Designing a minibinder against UbiT

The target is the ubiquinone biosynthesis accessory factor UbiT from Chitinibacteraceae, or possibly one domain of it.

Target sequence: MKLPAPLAFIARRLPEAPPSFALATALNLARPKFWPEEDFAWLTGKTVRLLVSDLDRGVNLTFDGQRFRSASLPADVTFGASLEDYLILARRQEDPDTLFFQRRLTIEGDTEIGLALKNLLDSTDLAPLFALLPRPLAARFGL

The site is mostly helical and rich in nonpolar side chains, with several arginines among them. It draws on both ends of the target chain, and an 81-residue minibinder meets it chiefly through the binder's first two helices.

Starting binder sequence: MKLTKDQEEFIVDLLRDIYDILKNPKVSKDKKILSYPIGITVQALFTEEEFRELLKKALGEDNPEKVEDFMELIEEFKKNN

Predicted structure:
């Protein structure tokens, strides 16, 4: 997927905290439906970075014991992929191991957190997160 | 910050859509939730003066009450989240 040119300009210039907050907000809203049995104890107090390699920007998330929050670097684990590959993974169109072996997905840092996140991603269809976005805004983002 | 015409138009249109969504009583609360952090994200690109000027273009030069309403909506969301 290609971002509209004005959106790509914005995405490359943003500080990371506000988009991290936006993703945390979406995950907190969707979490009871996606992961009703997961307490995220393994993530509590840890920082995960999701780096979008083609934008050289990412989002940084933590879990505070009750909610996802935006976080600051340094990260305990960093995932790296293109925006298109993140969308492929979110929609379960490819498994993470395939992208990892193809060097389209990188995982660096804490191996236990990285594995837990990879397994969570592999088992979850995150495409419904796009439905949280009102249609006029989705259209402006090319979604 | 200096914007091209296309970049400014994109931002102005985005801010207008956010406000229309947030003020639309037919849009459910859950459907409004992400409009707040998107507005906050746009706010982060600009000084307060620049952001208010973009809001004036988005919401109408003769509607200063809407600019203040937008500012209050996003600040209240920040305080509660």
């Amino acid at each position: 997927m290609k971002l509209p040119a004005p959106l790509a300009f914005i995405a490359r210039r943003l500080p990371e905290a506000p988009p991290s907050f936006a993703l945390a907000t979406a995950l907190n809203l969707a979490r009871p439906k996606f992961w009703p049995e997961e307490d995220f104890a393994w993530l509590t107090g840890k920082t995960v970075r999701l780096l979008v390699s083609d934008l050289d920007r990412g989002v940084n998330l933590t879990f505070d014991g009750q909610r996802f929050r935006s976080a600051s670097l340094p990260a305990d684990v960093t995932f790296g992929a293109s925006l298109e590959d993140y969308l492929i993974l979110a929609r379960r169109q490819e498994d993470p191991d395939t992208l990892f072996f193809q060097r389209r997905l990188t995982i660096e840092g804490d191996t236990e957190i990285g594995l837990a996140l990879k397994n969570l991603l592999d088992s979850t269809d995150l495409a419904p997160l796009f439905a949280l976005l009102p249609r006029p805004l989705a259209a402006r983002f090319g979604l | 910050m200096k914007l091209t015409k296309d970049q400014e138009e994109f931002i102005v249109d985005l801010l207008r859509d956010i406000y229309d969504i947030l003020k639309n009583p037919k849009v459910s609360k859950d459907k409004k939730i992400l409009s707040y952090p998107i507005g906050i994200t746009v706010q982060a690109l600009f000084t307060e003066e620049e952001f208010r000027e973009l809001l004036k273009k988005a919401l109408g030069e003769d509607n200063p009450e809407k600019v203040e309403d937008f500012m209050e909506l996003i600040e209240e969301f920040k305080k509660n989240n």

At the outset, binder helix 1 lies against target Pro6, Phe9 and Ile10 and the stretch from Pro134 to Phe141. Helix 2 mainly follows the target from Arg13 to Leu29. All structures and outcomes here are computational predictions, assessed at the interface rather than measured. Each variant changes binder residues in the running best and is compared with it.

1. Phe10→Leu + Ser35→Tyr is predicted to impair binding greatly. In helix 1, binder Phe10 reaches target Pro6, Leu7, Ile10, Arg140 and Phe141, whereas leucine keeps only Leu7 and Arg140. In helix 2, tyrosine replaces a scarcely engaged serine and hydrogen-bonds to the backbone of target Leu132 and Leu133. Losing the ring at position 10 may outweigh those bonds, but neither change is tested alone.

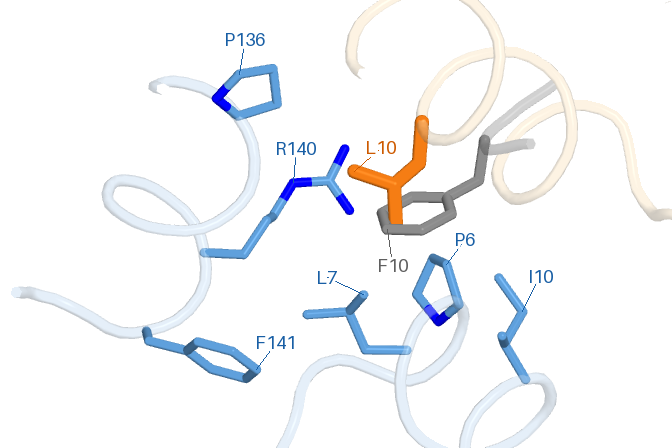
Phe10→Leu among target Pro6, Leu7, Ile10, Arg140 and Phe141, with the old side chain gray, the new one orange and target residues blue. In every panel, a dashed line is a polar contact in that particular model; the text counts only contacts that most of the models share.

2. Taken together, Gln7→Ile + Pro37→Met appears to disfavor modelled binding. Isoleucine in helix 1 keeps the contact with target Phe9 and adds Pro6. Methionine in helix 2 stays against target Phe21 and Ala22 but trades Thr25 for Pro18, while binder Lys31 loses its hydrogen bond to the backbone of target Ala131. The longer side chain may seat helix 2 less well than compact proline.

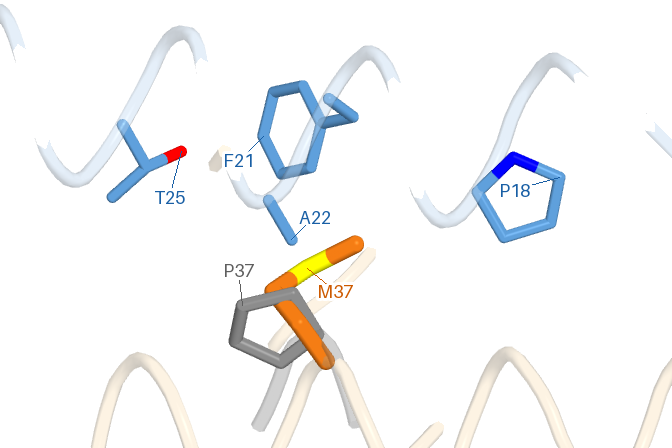
Pro37→Met beside target Pro18, Phe21, Ala22 and Thr25.

3. The variant Leu14→Phe + Asp17→Met gives a large predicted affinity loss. Both changes lie in helix 1. Binder position 14 leaves target Arg140 and Phe141 for Leu137. Methionine rests against target Pro136, Leu137 and Arg140, but cannot form aspartate's salt bridge to that arginine. Added bulk, lost charge or both could be responsible.

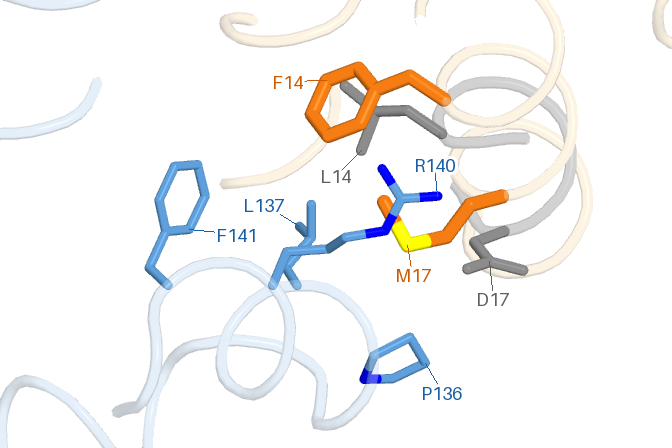
Leu14→Phe + Asp17→Met near target Pro136, Leu137, Arg140 and Phe141.

4. It would seem that Asp30→Ala leaves predicted affinity lower. At this helix 2 position, both side chains only graze target Leu29, so the contacts do not explain the loss.

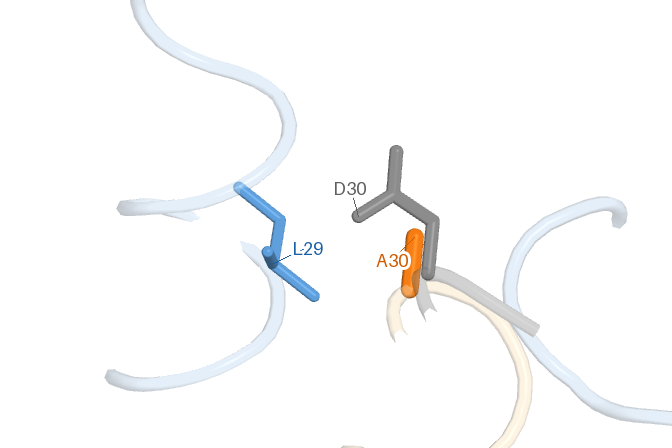
Asp30→Ala next to target Leu29.

5. Leu34→Glu + Leu45→Tyr is expected to impair binding severely. Along helix 2, binder Leu34 lies against target Thr25, Ala26 and Leu132, and binder Leu45 against target Ile10, Arg13 and Leu14. The variant cannot be placed reliably on the target, so its contacts are unknown. Burying a charge at position 34 is a plausible cost, as is crowding at position 45.

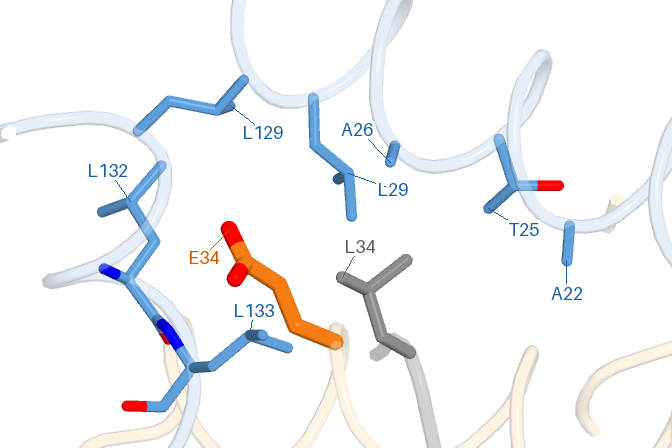
Leu34→Glu with target Thr25, Ala26, Leu29, Leu132 and their neighbors.

6. Taken on its own, Phe10→Tyr is predicted to favor binding strongly. The ring gives up its broad contacts with target Pro6, Leu7, Ile10, Arg140 and Phe141 to rest on Pro136 and hydrogen-bond to its backbone. Binder Leu14 gains target Pro134 and Pro136, and binder Asp17 gains target Pro134, although binder Asp13 loses its salt bridge to target Arg140. Tyrosine adds a hydrogen-bond donor while keeping the ring, which may help settle helix 1 against these prolines. This variant becomes the running best.

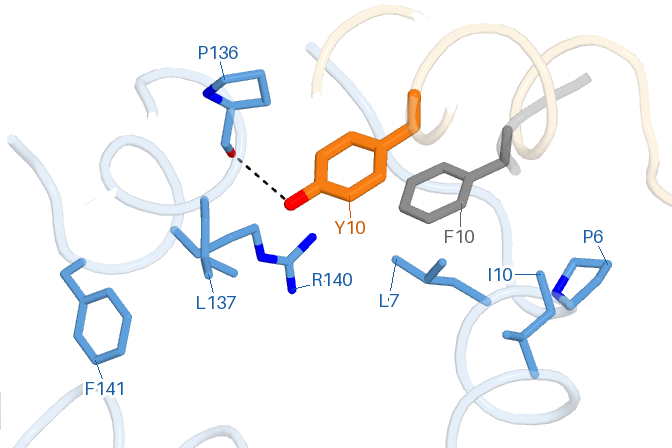
Phe10→Tyr among target Pro6, Leu7, Ile10, Pro136, Arg140 and Phe141.

7. The variant Thr41→Val brings a large loss of predicted affinity. Valine has nearly the shape of threonine and keeps this helix 2 position against target Leu14, Pro18 and Pro19, but it lacks the hydroxyl that bonds to the backbone of Pro18. Binder Tyr10 also shifts from target Pro136 to Arg140. The inference is that this hydrogen bond helps position the binder as a whole.

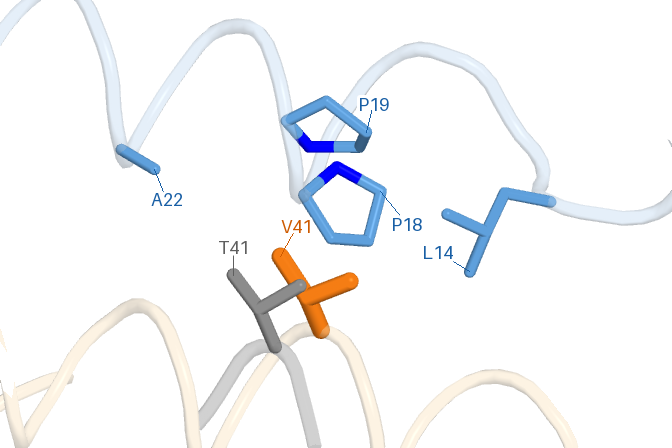
Thr41→Val beside target Leu14, Pro18, Pro19 and Ala22.

8. Asp13→Pro would seem to leave computed affinity far lower. Aspartate only brushes target Pro136, and proline only brushes target Arg140. Proline, however, lacks the backbone NH that a helix uses for hydrogen bonding, and it may distort helix 1. Consistent with this, binder Tyr10 loses target Pro136 and binder Leu14 loses target Pro134.

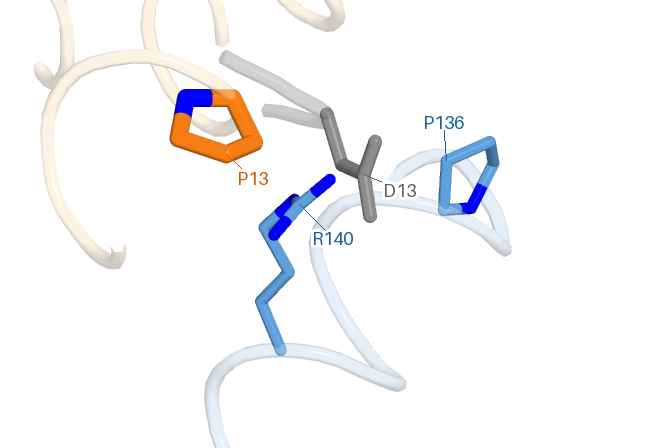
Asp13→Pro near target Pro136 and Arg140.

9. Gln7→Leu + Phe77→Met appears to impair modelled binding greatly. In the running best, binder Gln7 touches target Pro6 and Ile10 and hydrogen-bonds to the Pro6 backbone, while binder Phe77 in helix 4 meets target Phe21. No dependable arrangement emerges for the variant. Removing the amide, the aromatic ring or both may account for this.

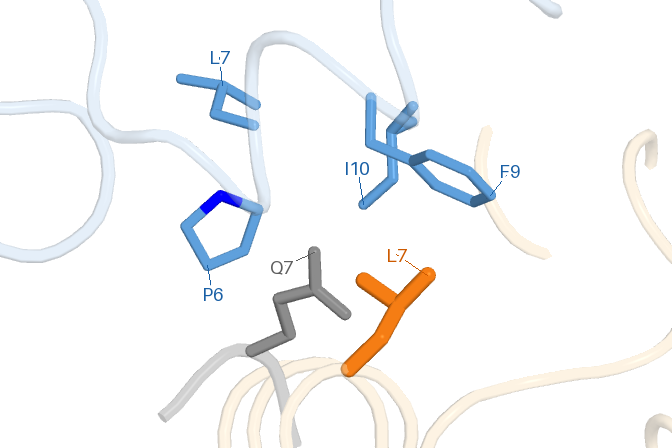
Gln7→Leu with target Pro6, Leu7, Phe9 and Ile10.

10. By itself, Ala44→Pro is predicted to disfavor binding strongly. Alanine sits at the fringe of target Pro15 and Pro18, and proline makes firmer contact with Pro15. Yet binder Thr41, a turn earlier, loses its hydrogen bond, and binder Leu45 loses target Ile10. Proline probably strains this part of helix 2.

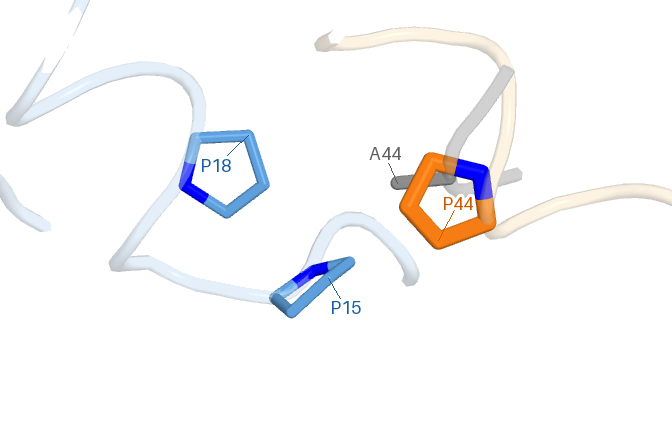
Ala44→Pro beside target Pro15 and Pro18.

11. The variant Asp13→Glu + Asp30→Gly shows a steep fall in predicted affinity. Binder Asp13 has little contact with the target, but in the running best Asp30 lies against target Leu29 and Leu132. The variant's placement is too uncertain to read contacts from. Glycine removes a side chain and may loosen helix 2, though a cost from glutamate cannot be excluded.

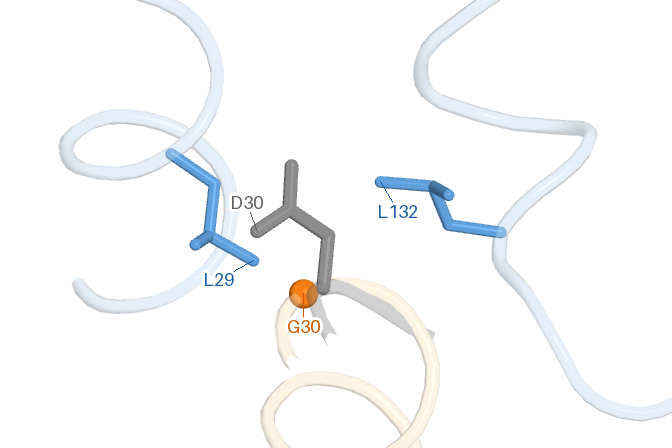
Asp30→Gly near target Leu29 and Leu132, with the variant laid onto the earlier design's pose.

12. It would seem that Ile33→Arg + Pro37→Glu leaves predicted affinity much lower. In helix 2, position 33 moves from target Leu29 to Thr25. Glutamate retains proline's contacts with target Phe21, Ala22 and Thr25 and adds a hydrogen bond to Thr25, but binder Leu34 loses target Thr25 and Ala26. Long, charged side chains probably suit this largely nonpolar face poorly.

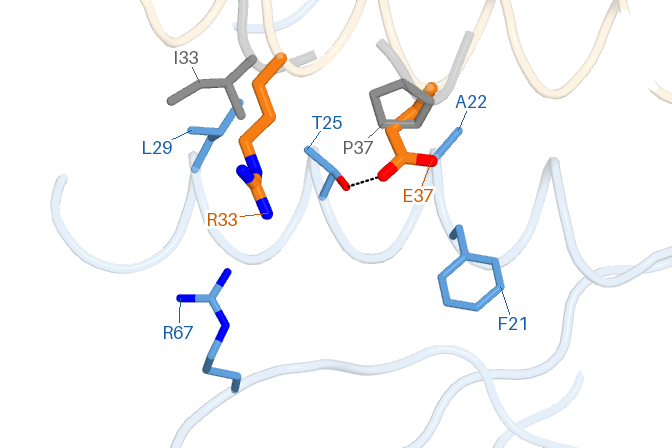
Ile33→Arg + Pro37→Glu with target Phe21, Ala22, Thr25, Leu29 and Arg67.

13. Ile33→Val appears to have essentially no effect on predicted binding. Both branched, nonpolar side chains reach target Leu29, suggesting that isoleucine's extra carbon is dispensable. The running best keeps isoleucine.

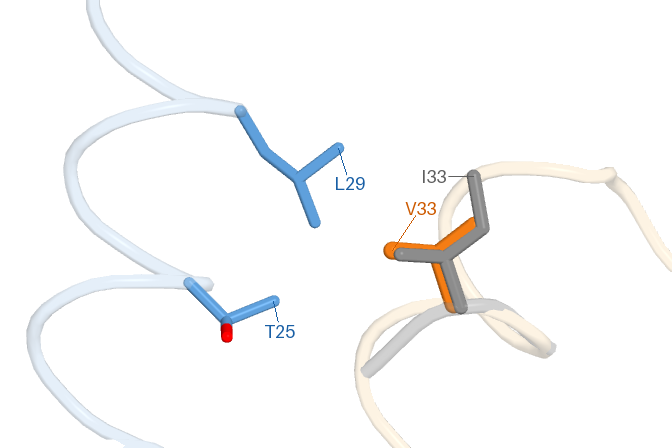
Ile33→Val beside target Thr25 and Leu29.

14. As a pair, Ile11→Phe + Leu45→Ala is predicted to favor binding. In helix 1 of the running best, Ile11 has no consistent target contact, whereas phenylalanine reaches target Pro6, Phe9 and Ile10. Alanine gives up leucine's contacts with target Ile10 and Leu14, but its backbone hydrogen-bonds to target Arg13, which also gains a salt bridge from binder Glu50. Binder Tyr10 loses its hydrogen bond to target Pro136. The ring may cover the nonpolar patch while alanine makes room near the arginine, though the credit cannot be divided. Both changes join Tyr10 in the running best.

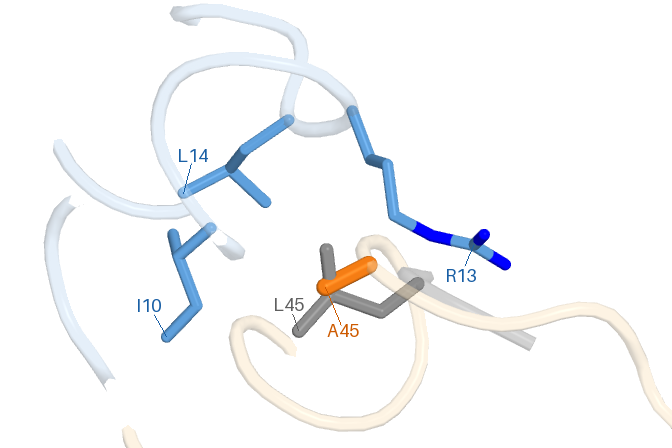
Leu45→Ala near target Ile10, Arg13 and Leu14.

15. The variant Phe11→Met + Leu14→Gln yields a large computed affinity loss. It replaces both the ring against target Pro6, Phe9 and Ile10 and the leucine against target Pro134 and Pro136. No trustworthy model of the complex results. Flexible methionine and polar glutamine may weaken the hold of helix 1 on these two nonpolar patches.

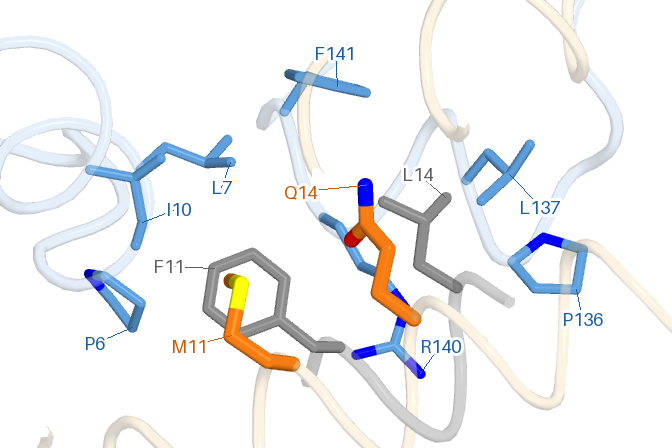
Phe11→Met + Leu14→Gln with target Pro6, Ile10, Pro136, Leu137 and their neighbors.

16. Leu3→Arg + Asn81→Asp would seem to leave expected affinity lower. Both changes lie in the binder's terminal loops. Arginine largely gives up leucine's contact with target Phe9, while aspartate meets target Phe21 more closely than asparagine does. Either weaker nonpolar packing or a negative charge beside an aromatic ring could explain the result.

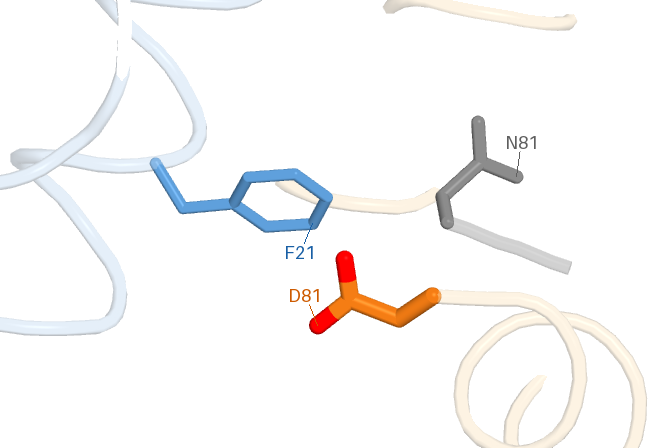
Asn81→Asp next to target Phe21.

17. Ile40→Glu + Phe46→Trp is predicted to impair binding sharply. Binder Ile40 in helix 2 skims target Pro18 and Phe21, and binder Phe46 in the following loop rests on target Phe9. The variant docks differently, with glutamate just reaching target Pro128 and tryptophan just reaching target Leu29. Added charge or bulk may disfavor the earlier arrangement, but these contacts cannot tell us which.

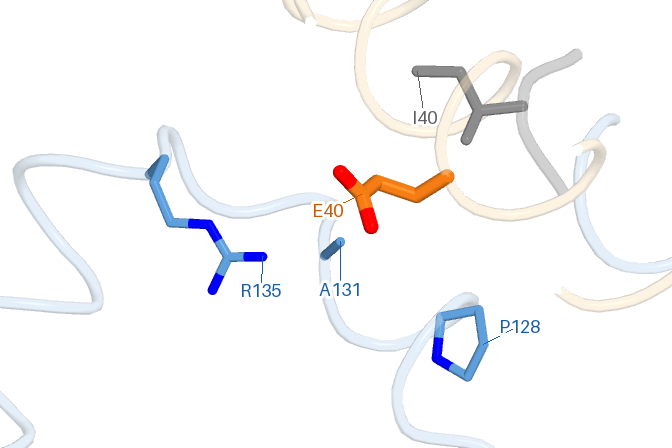
Ile40→Glu near target Pro128, Ala131 and Arg135, with the old binder laid onto the new pose.

18. Taken on its own, Asp30→Trp appears to disfavor modelled binding strongly. Aspartate now touches target Leu29 and Leu132 and forms a salt bridge with target Lys33, and tryptophan keeps only Leu29. Farther along helix 2, binder Thr41 loses target Leu14 and Pro19. The bulky ring may displace the helix, and the earlier loss with alanine suggests that aspartate offers more than small size.

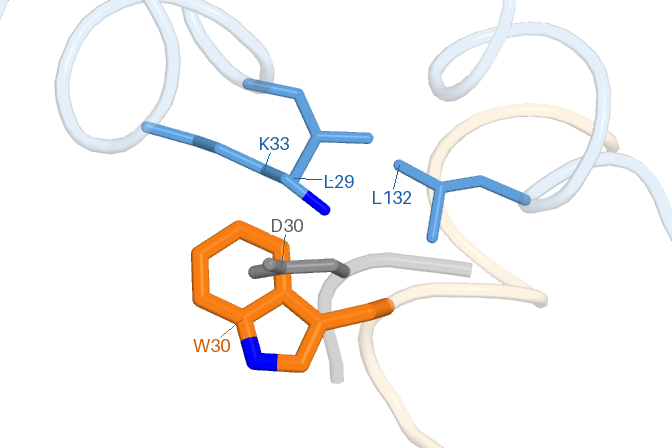
Asp30→Trp beside target Leu29, Lys33 and Leu132.

The best design overall is variant 14, which carries Phe10→Tyr + Ile11→Phe + Leu45→Ala and is predicted to bind far better than the starting design.

Final binder sequence: MKLTKDQEEYFVDLLRDIYDILKNPKVSKDKKILSYPIGITVQAAFTEEEFRELLKKALGEDNPEKVEDFMELIEEFKKNN

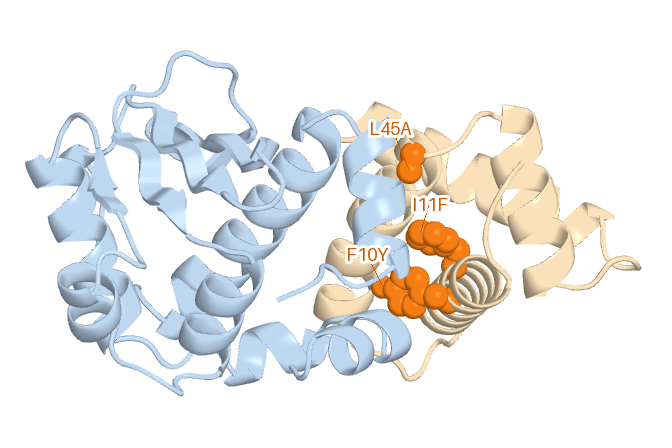
The whole final complex, with the target pale blue, the binder pale orange and the side chains that differ from the start as orange spheres.

On binder helix 1, the predictions favor aromatic and nonpolar side chains spanning both ends of the target chain. Tyr10, the only improvement isolated as a single change, ends up against target Pro6, Pro136 and Arg140, although its hydrogen bond does not persist. Binder Phe11 covers target Pro6, Phe9 and Ile10, and binder Leu14 covers target Pro134 and Pro136. A salt bridge to target Arg140 seems dispensable, since the final design has none.

On helix 2, they favor aspartate at 30 near target Lys33, isoleucine or valine at 33, and threonine at 41 for its hydrogen bond to the backbone of target Pro18. Leucine at 34 and the existing proline at 37 appear suited to the target's nonpolar face, though that evidence comes from paired changes. A small alanine at 45 is favored in company with Phe11.

The predictions argue against new prolines at binder positions 13 and 44, long charged side chains at 33, 34 and 37, and replacing Asp30 or Thr41 with nonpolar residues. An added local contact is not enough to raise predicted affinity, so each change is best judged by what it does to the rest of the interface.